# Mutations in a nanobody against a Geobacteraceae response regulator receiver protein

Target, the response regulator receiver protein: MKKQRILVIDDDQTITTLLEGILEWAGFEVCLAGNAAEANKYIWDGVKPALIILDVMMPFLSGEKVAEIYKSNEATRDIPILYASAKSEGELQALVELTGACGYLQKPFGASRVVAAVRKILG

Starting nanobody (VHH): EVQLVESGGGLVQPGGSLTLSCAASGFTIRNAHMAWYRQAPGKKRELVAFIDYDGDTLYMDSVKGRFTISRDNAKNSVYLQMNSLRAEDTAVYYCAAFIILKRFQSWGQGTLVTVSS

In silico complex, binder last:
């Protein structure tokens, strides 16, 4: 049986390590990238992810800019994006609406919140 | 110095029980997610049990009903009660701590659990 693939883009290894464990536990294949450049091989060079969990506050190229890039490209615009961020819920909701993302996970989050958010998007 | 120290590993027969302990020093676990991972020879390290700072828990399917993770913030410790042990539970068990807003993680050096006749 082929597991659905989730790409986590976050420069914080605490987040990527934690999400990898939780999401693998939940039955997903997980790919990790520390920035958009590292993510390219999972977006362009293989089977596309079913979901991108995307950090907003990254150096050099912010998560909302990464989301704009993916949403502007025909090959990637249909990949759902779930933000992960310490921003307020109001700021995150505004960002979701502005960029067309599917939702957000406010840091700090627990495992239950992660799994629930992902399942809402992917089933 | 930040440190997680596991103890309680050893040799046990199938069907037996062990309690693993993890004592934290140099930081408080109060705001940390805590987890037990295990790694068998030649295999990828895997999440066994997780307890977040609010006390919510996750367990891998093969250990549900047999293993219980718990935390004692006052003693700065986390525990894994392992009952009905099986040969496939043989592994080095690692304690890990994660504090998301501080970009903090720490790992113990591991304690060996061997389940054998």
């Amino acid at each position: 049986m082929k597991k659905q693939r989730i790409l986590v883009i976050d420069d914080d290894q605490t987040i990527t390590t934690l999400l990898e464990g939780i999401l693998e536990w939940a039955g997903f294949e997980v790919c990790l990238a520390g920035n958009a450049a590292e993510a390219n091989k999972y977006i362009w060079d293989g089977v596309k992810p079913a979901l991108i969990i995307l950090d907003v506050m990254m150096p050099f190229l912010s998560g909302e800019k990464v989301a704009e890039i993916y949403k502007s490209n025909e090959a990637t615009r249909d990949i759902p994006i779930l933000y992960a961020s310490a921003k307020s819920e109001g700021e995150l909701q505004a960002l979701v609406e502005l960029t067309g993302a599917c939702g957000y996970l406010q840091k700090p989050f627990g495992a239950s919140r992660v799994v629930a958010a992902v399942r809402k998007i992917l089933g | 110095e930040v440190q997680l120290v596991e103890s309680g590993g050893g040799l046990v027969q199938p069907g037996g029980s062990l309690t693993l302990s993890c004592a934290a020093s140099g930081f408080t676990i109060r705001n940390a997610h805590m987890a037990w991972y295990r790694q068998a020879p030649g295999k990828k390290r895997e999440l066994v049990a997780f307890i977040d700072y609010d006390g919510d828990t996750l367990y891998m399917d093969s250990v549900k009903g047999r293993f219980t993770i718990s935390r004692d913030n006052a003693k700065n410790s986390v525990y894994l009660q392992m009952n009905s042990l099986r040969a496939e539970d043989t592994a080095v068990y690692y304690c890990a701590a994660f504090i998301i807003l501080k970009r903090f993680q720490s790992w113990g050096q591991g304690t060996l659990v061997t389940v054998s006749s």

The site combined a helical stretch of the target, from Gln13 to Trp25, with loop residues Asp11, Asp12 and Lys107 to Gly110 and a second helix at Ala111. Its nonpolar residues included Ile15, Leu18, Pro108 and Phe109. The binder's CDR3 lay against the first helix and the loops, CDR2 reached target Trp25 and Ala111, and framework Lys44 formed salt bridges with target Glu20 and Glu24.

Numbering is sequential along each chain, not an antibody scheme, and all mutations are in the binder. The structures were computed, so every effect on binding is a prediction, not a measurement.

## Phe50Ile

The Phe50Ile variant gave a predicted gain in affinity over the starting design. In CDR2, Phe50 had rested against target Leu18 and Ala111, whereas isoleucine touched only Ala111. Elsewhere, binder Leu47 and Gln105 reached target Ile22 and Thr17, respectively, and binder Asp56 gained a hydrogen bond to target Ser112. The smaller side chain may have let its neighbours settle closer. This variant became the current lead.

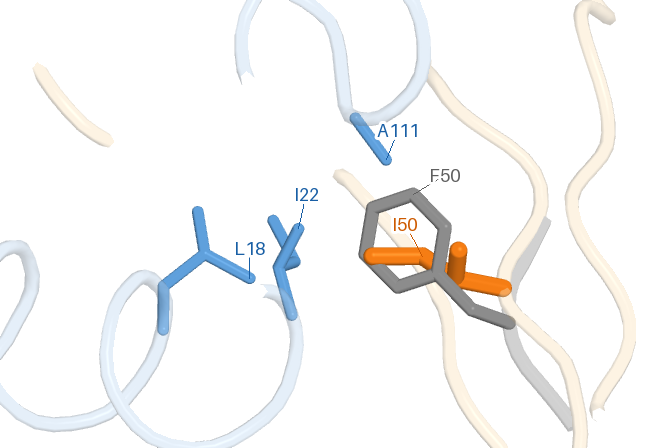
Phe50Ile beside target Leu18, Ile22 and Ala111, with the old side chain gray, the new one orange and target residues blue. Only one of the repeated predictions is pictured each time, with dashes for its possible hydrogen bonds; the discussion ignores those that don't recur across predictions.

## Phe98Ser/Leu101Gly

The Phe98Ser/Leu101Gly variant's predicted affinity sank far below the current lead's. In CDR3, Phe98 had covered target Thr14, Thr17 and Leu18, and Leu101 had leaned on target Lys107 and Pro108. The variant could not be placed reliably, plausibly because so much nonpolar surface was removed at once.

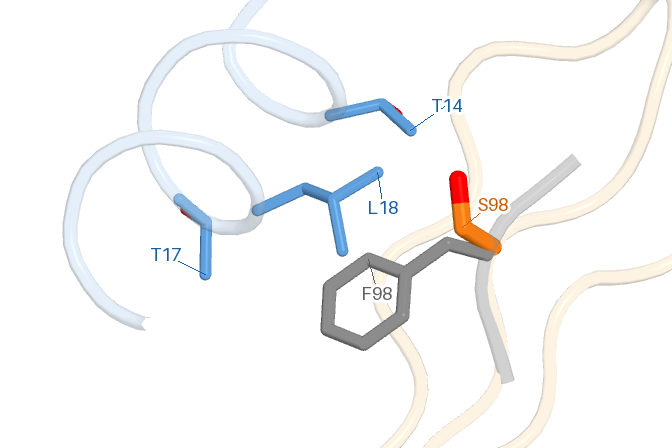
Phe98Ser laid onto the earlier design's pose, with target Thr14, Thr17 and Leu18.

## Ile100Trp/Phe104Asn

Relative to the current lead, Ile100Trp/Phe104Asn was predicted to make a far poorer binder. Ile100 in CDR3 had nestled among target Ile15, Leu18, Lys107, Pro108 and Phe109, while the Phe104 backbone hydrogen-bonded to target Thr14. No dependable binding geometry emerged. Tryptophan may have been too bulky for that space, though its effect could not be separated from the asparagine's.

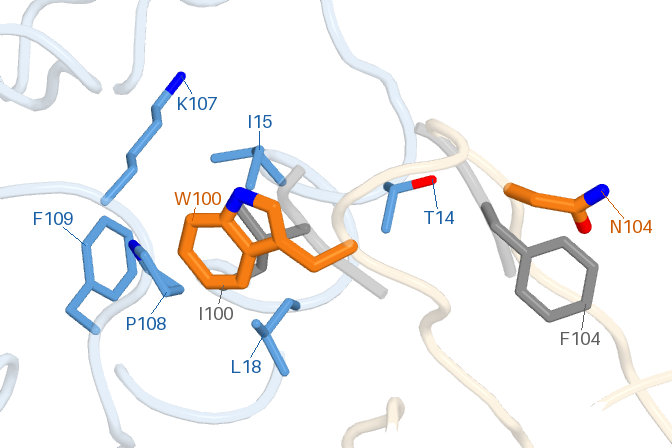
Ile100Trp/Phe104Asn with target Thr14, Ile15, Leu18 and Lys107 to Phe109.

## Tyr53Ser/Tyr59Gly

Tyr53Ser/Tyr59Gly brought a large gain in predicted affinity. In CDR2, Tyr53 had touched target Pro108, and the Tyr59 backbone had hydrogen-bonded to target Trp25. Ser53 found no lasting partner, Gly59 only grazed Trp25, and binder Gln105 lost target Thr17. These losses did not explain the improvement, and neither mutation was tried alone. Both joined Phe50Ile in the current lead.

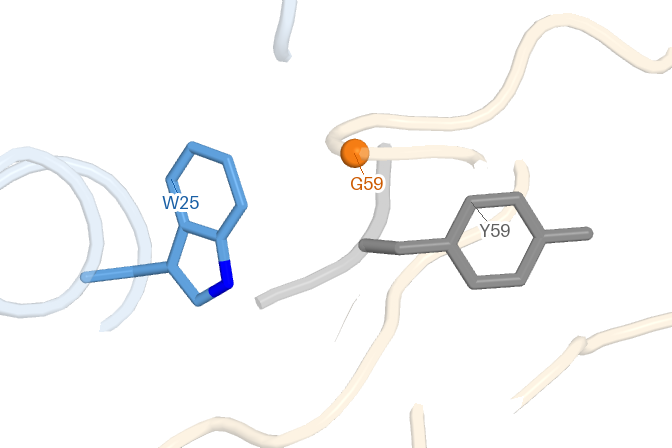
Tyr59Gly beside target Trp25.

## Gly59Tyr/Ile100Leu

With Gly59Tyr/Ile100Leu, modelled affinity fell below the current lead's. Tyr59 recovered its backbone hydrogen bond to target Trp25, and binder Gln105 picked up target Thr14. Leu100 lost target Lys107 but kept isoleucine's other partners. Leucine's different branching may have fitted less well, but the returning tyrosine could equally have been responsible.

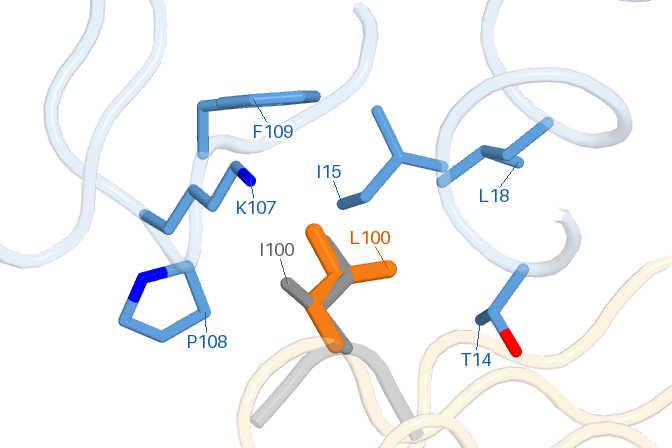
Ile100Leu among target Thr14, Ile15, Leu18 and Lys107 to Phe109.

## His33Tyr/Gly59Tyr

Against the current lead, His33Tyr/Gly59Tyr made a much weaker predicted binder. In CDR1, Tyr33 kept histidine's hydrogen bond to the backbone of target Phe109 and added packing against that residue and Leu18. Tyr59 again bonded to target Trp25, while binder Ile50 lost target Ala111. The larger ring at 33 may have shifted the interface, although Tyr59 again prevented a clean attribution.

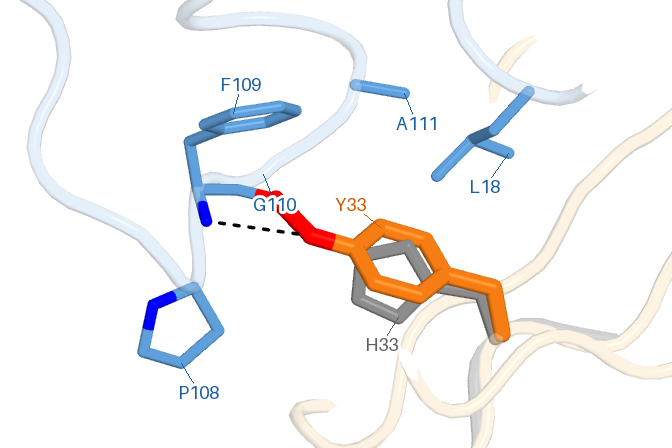
His33Tyr with target Leu18 and Pro108 to Ala111.

## Leu58Trp

Leu58Trp produced a predicted loss of affinity against the current lead. Leu58 in CDR2 had contacted target Trp25, Ala111 and Ser112. Tryptophan exchanged Ser112 for target Val115, and binder Ile50 came away from Ala111. The bulky indole reached a new partner, but apparently without improving the overall fit.

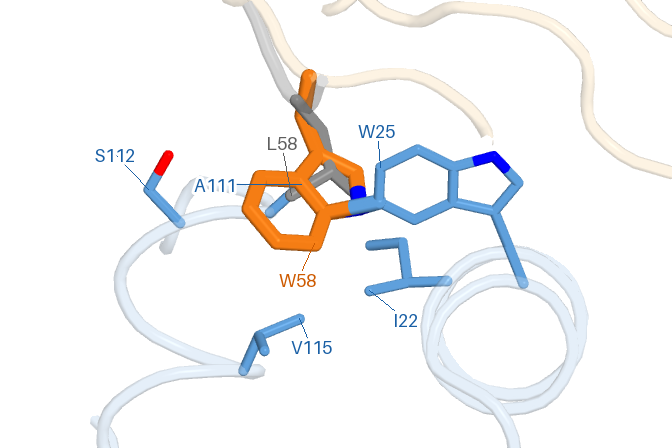
Leu58Trp near target Ile22, Trp25, Ala111, Ser112 and Val115.

## Phe98Val

The Phe98Val variant's computed affinity dropped below the current lead's. Valine retained target Thr14 but not Thr17 or Leu18, suggesting that it was too short to replace the ring. Hydrogen bonds from binder Phe104 to target Thr14 and from binder Gln105 to target Gln13 also disappeared. A new salt bridge from binder Arg103 to target Asp12 seemingly did not compensate.

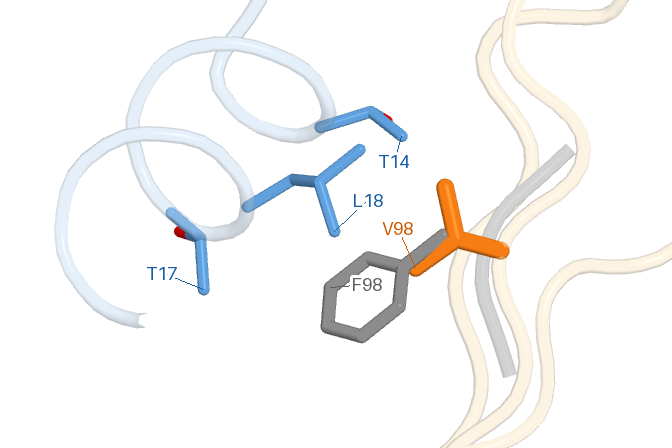
Phe98Val facing target Thr14, Thr17 and Leu18.

## Phe98Gln

Compared with the current lead, Phe98Gln was expected to bind far more weakly. Glutamine left target Thr14, Thr17 and Leu18 for Trp25, farther along the helix. Binder Ile50 lost target Ala111, and binder Asp56 and Arg103 lost their hydrogen bonds to target Ser112 and Thr14. This suggested that the binder had shifted once a polar amide replaced the ring.

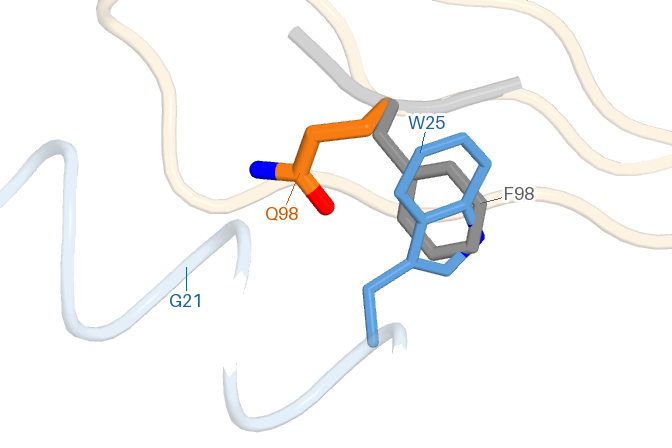
Phe98Gln with target Gly21 and Trp25, the old binder laid onto the new pose.

## Ile100Thr/Arg103Tyr

Ile100Thr/Arg103Tyr led to a large predicted loss against the current lead. The smaller, more polar Thr100 touched only target Ile15. Also in CDR3, Tyr103 stayed against target Asp12 but lacked arginine's salt bridge to Asp11 and its backbone hydrogen bond to Thr14. Reduced nonpolar burial, the missing positive charge or both could have been responsible.

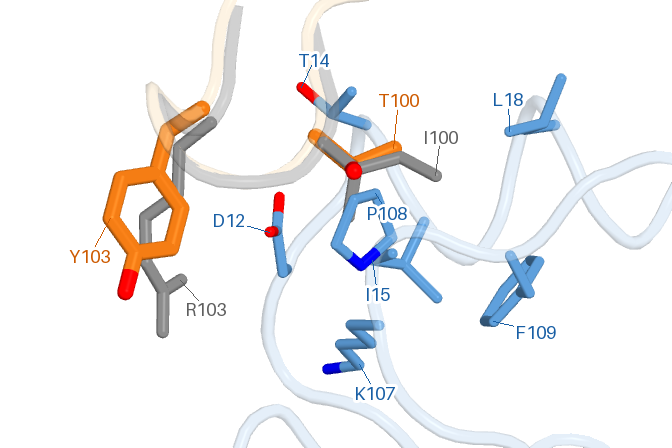
Ile100Thr/Arg103Tyr with target Asp12, Thr14, Ile15, Leu18 and Lys107 to Phe109.

## Phe98Leu

The Phe98Leu variant's predicted affinity fell far below the current lead's. Leucine merely brushed target Thr14 and Leu18 and missed Thr17, while binder Ile50 lost target Ala111. Hydrophobicity alone appeared insufficient where a broad, flat ring had lain on the helix. Size was not the whole explanation either, since the smaller valine had cost less.

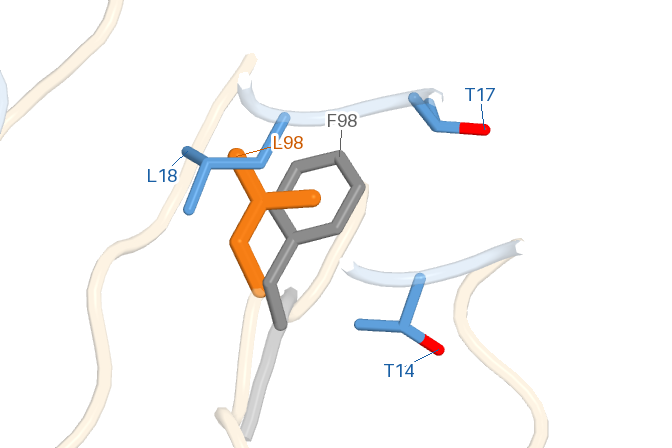
Phe98Leu beside target Thr14, Thr17 and Leu18.

## Leu101Tyr

Relative to the current lead, Leu101Tyr made a poorer binder in the prediction. Tyrosine preserved leucine's contact with target Pro108 but gave up Lys107. A branched aliphatic side chain may follow the hydrocarbon parts of lysine and proline better than a rigid ring does.

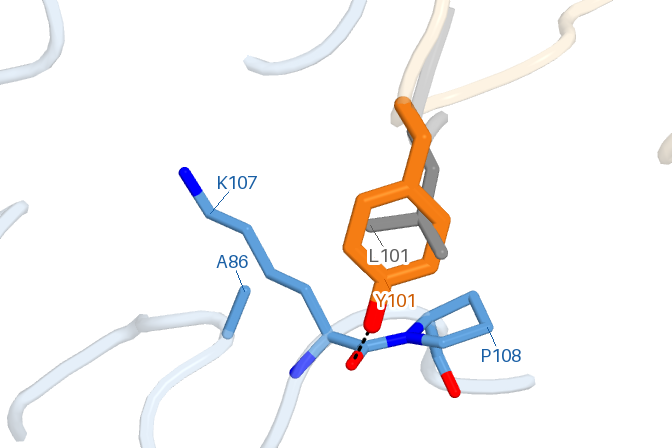
Leu101Tyr near target Ala86, Lys107 and Pro108.

## Leu101His

Leu101His gave a computed loss of affinity against the current lead. Histidine held neither target Lys107 nor Pro108 and found no stable replacement. As with tyrosine, a more polar ring seemed less suited than leucine to this loop.

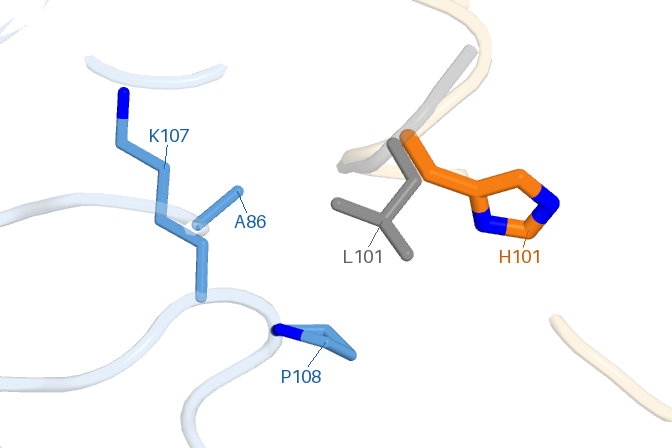
Leu101His near target Ala86, Lys107 and Pro108.

## Phe98Lys

The Phe98Lys variant's expected affinity sank far below the current lead's. Its position on the target was too uncertain to assign contacts. A flexible, charged chain was presumably a poor substitute for an aromatic face against target Leu18 and the neighbouring Thr14 and Thr17.

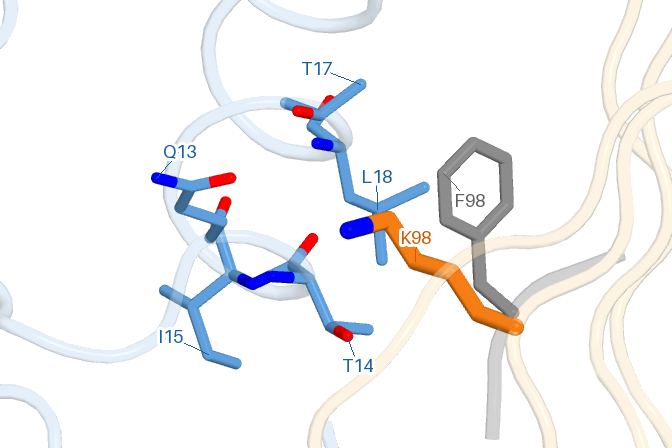
Phe98Lys laid onto the earlier design's pose, with target Gln13 to Ile15, Thr17 and Leu18.

## Leu58Gly

Beside the current lead, Leu58Gly was predicted to be a roughly equivalent binder. Leucine's packing against target Trp25, Ala111 and Ser112 dwindled to faint contact with the last two, and binder Ile50 lost Ala111. These contacts therefore appeared dispensable, which cautioned against blaming other variants' losses on the Ile50 contact alone. The mutation was not carried forward.

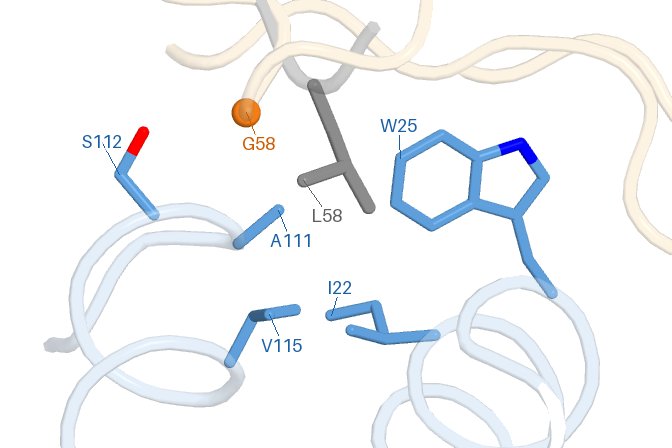
Leu58Gly with target Ile22, Trp25, Ala111, Ser112 and Val115.

## Ile100Arg/Phe104Leu

Ile100Arg/Phe104Leu brought a large predicted loss against the current lead. Arg100 only skimmed target Asp12, Thr14, Ile15 and Pro108, while Leu104 kept the backbone hydrogen bond to Thr14. Binder His33 gained target Leu18, but binder Leu101 lost target Lys107 and Pro108, and binder Ile50 lost target Ala111. A charge in isoleucine's largely nonpolar niche may have displaced CDR3, though Leu104 could have contributed.

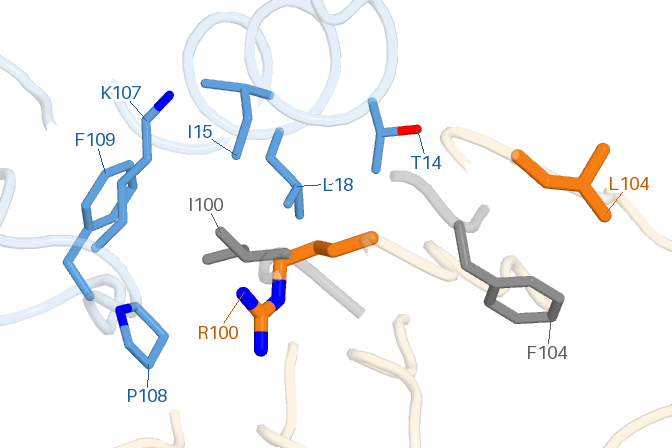
Ile100Arg/Phe104Leu with target Thr14, Ile15, Leu18 and Lys107 to Phe109.

## The final design and the target's preferences

The best design was Phe50Ile/Tyr53Ser/Tyr59Gly, with a confidently modelled interface and far better predicted binding than the start.

Final sequence: EVQLVESGGGLVQPGGSLTLSCAASGFTIRNAHMAWYRQAPGKKRELVAIIDSDGDTLGMDSVKGRFTISRDNAKNSVYLQMNSLRAEDTAVYYCAAFIILKRFQSWGQGTLVTVSS

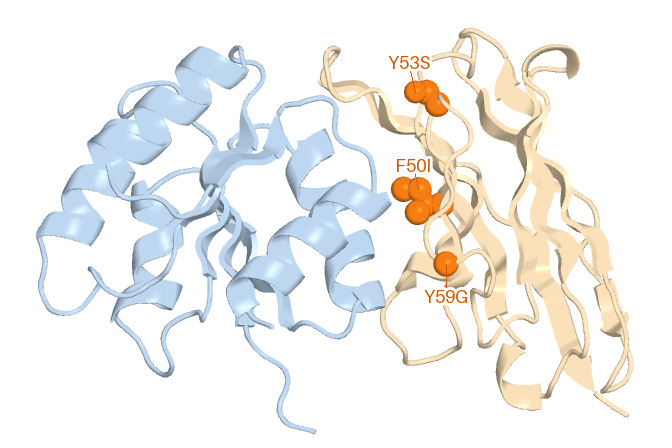
The final complex, with the target pale blue, the binder pale orange and side chains that differ from the start as orange spheres.

The predictions favored an interface carried by the binder's CDR3. Phe98 outperformed every replacement, pointing to an aromatic ring against target Thr14, Thr17 and Leu18. Aliphatic Leu101 suited target Lys107 and Pro108. Compact, nonpolar Ile100 between helix and loop and positively charged Arg103 beside target Asp11 also appeared preferred, although both were changed only alongside other mutations.

Around them, the binder retained the Lys44 salt bridges and hydrogen bonds from His33, Asp56, Gln105 and the Phe104 backbone, none tested in isolation. In CDR2, the predictions favored smaller residues: isoleucine at 50, and serine at 53 together with glycine at 59. Position 58 tolerated glycine but fared worse with tryptophan. The predictions argued against aliphatic, polar or charged residues at 98, polar rings at 101 and, less certainly, bulky, polar or charged residues at 100.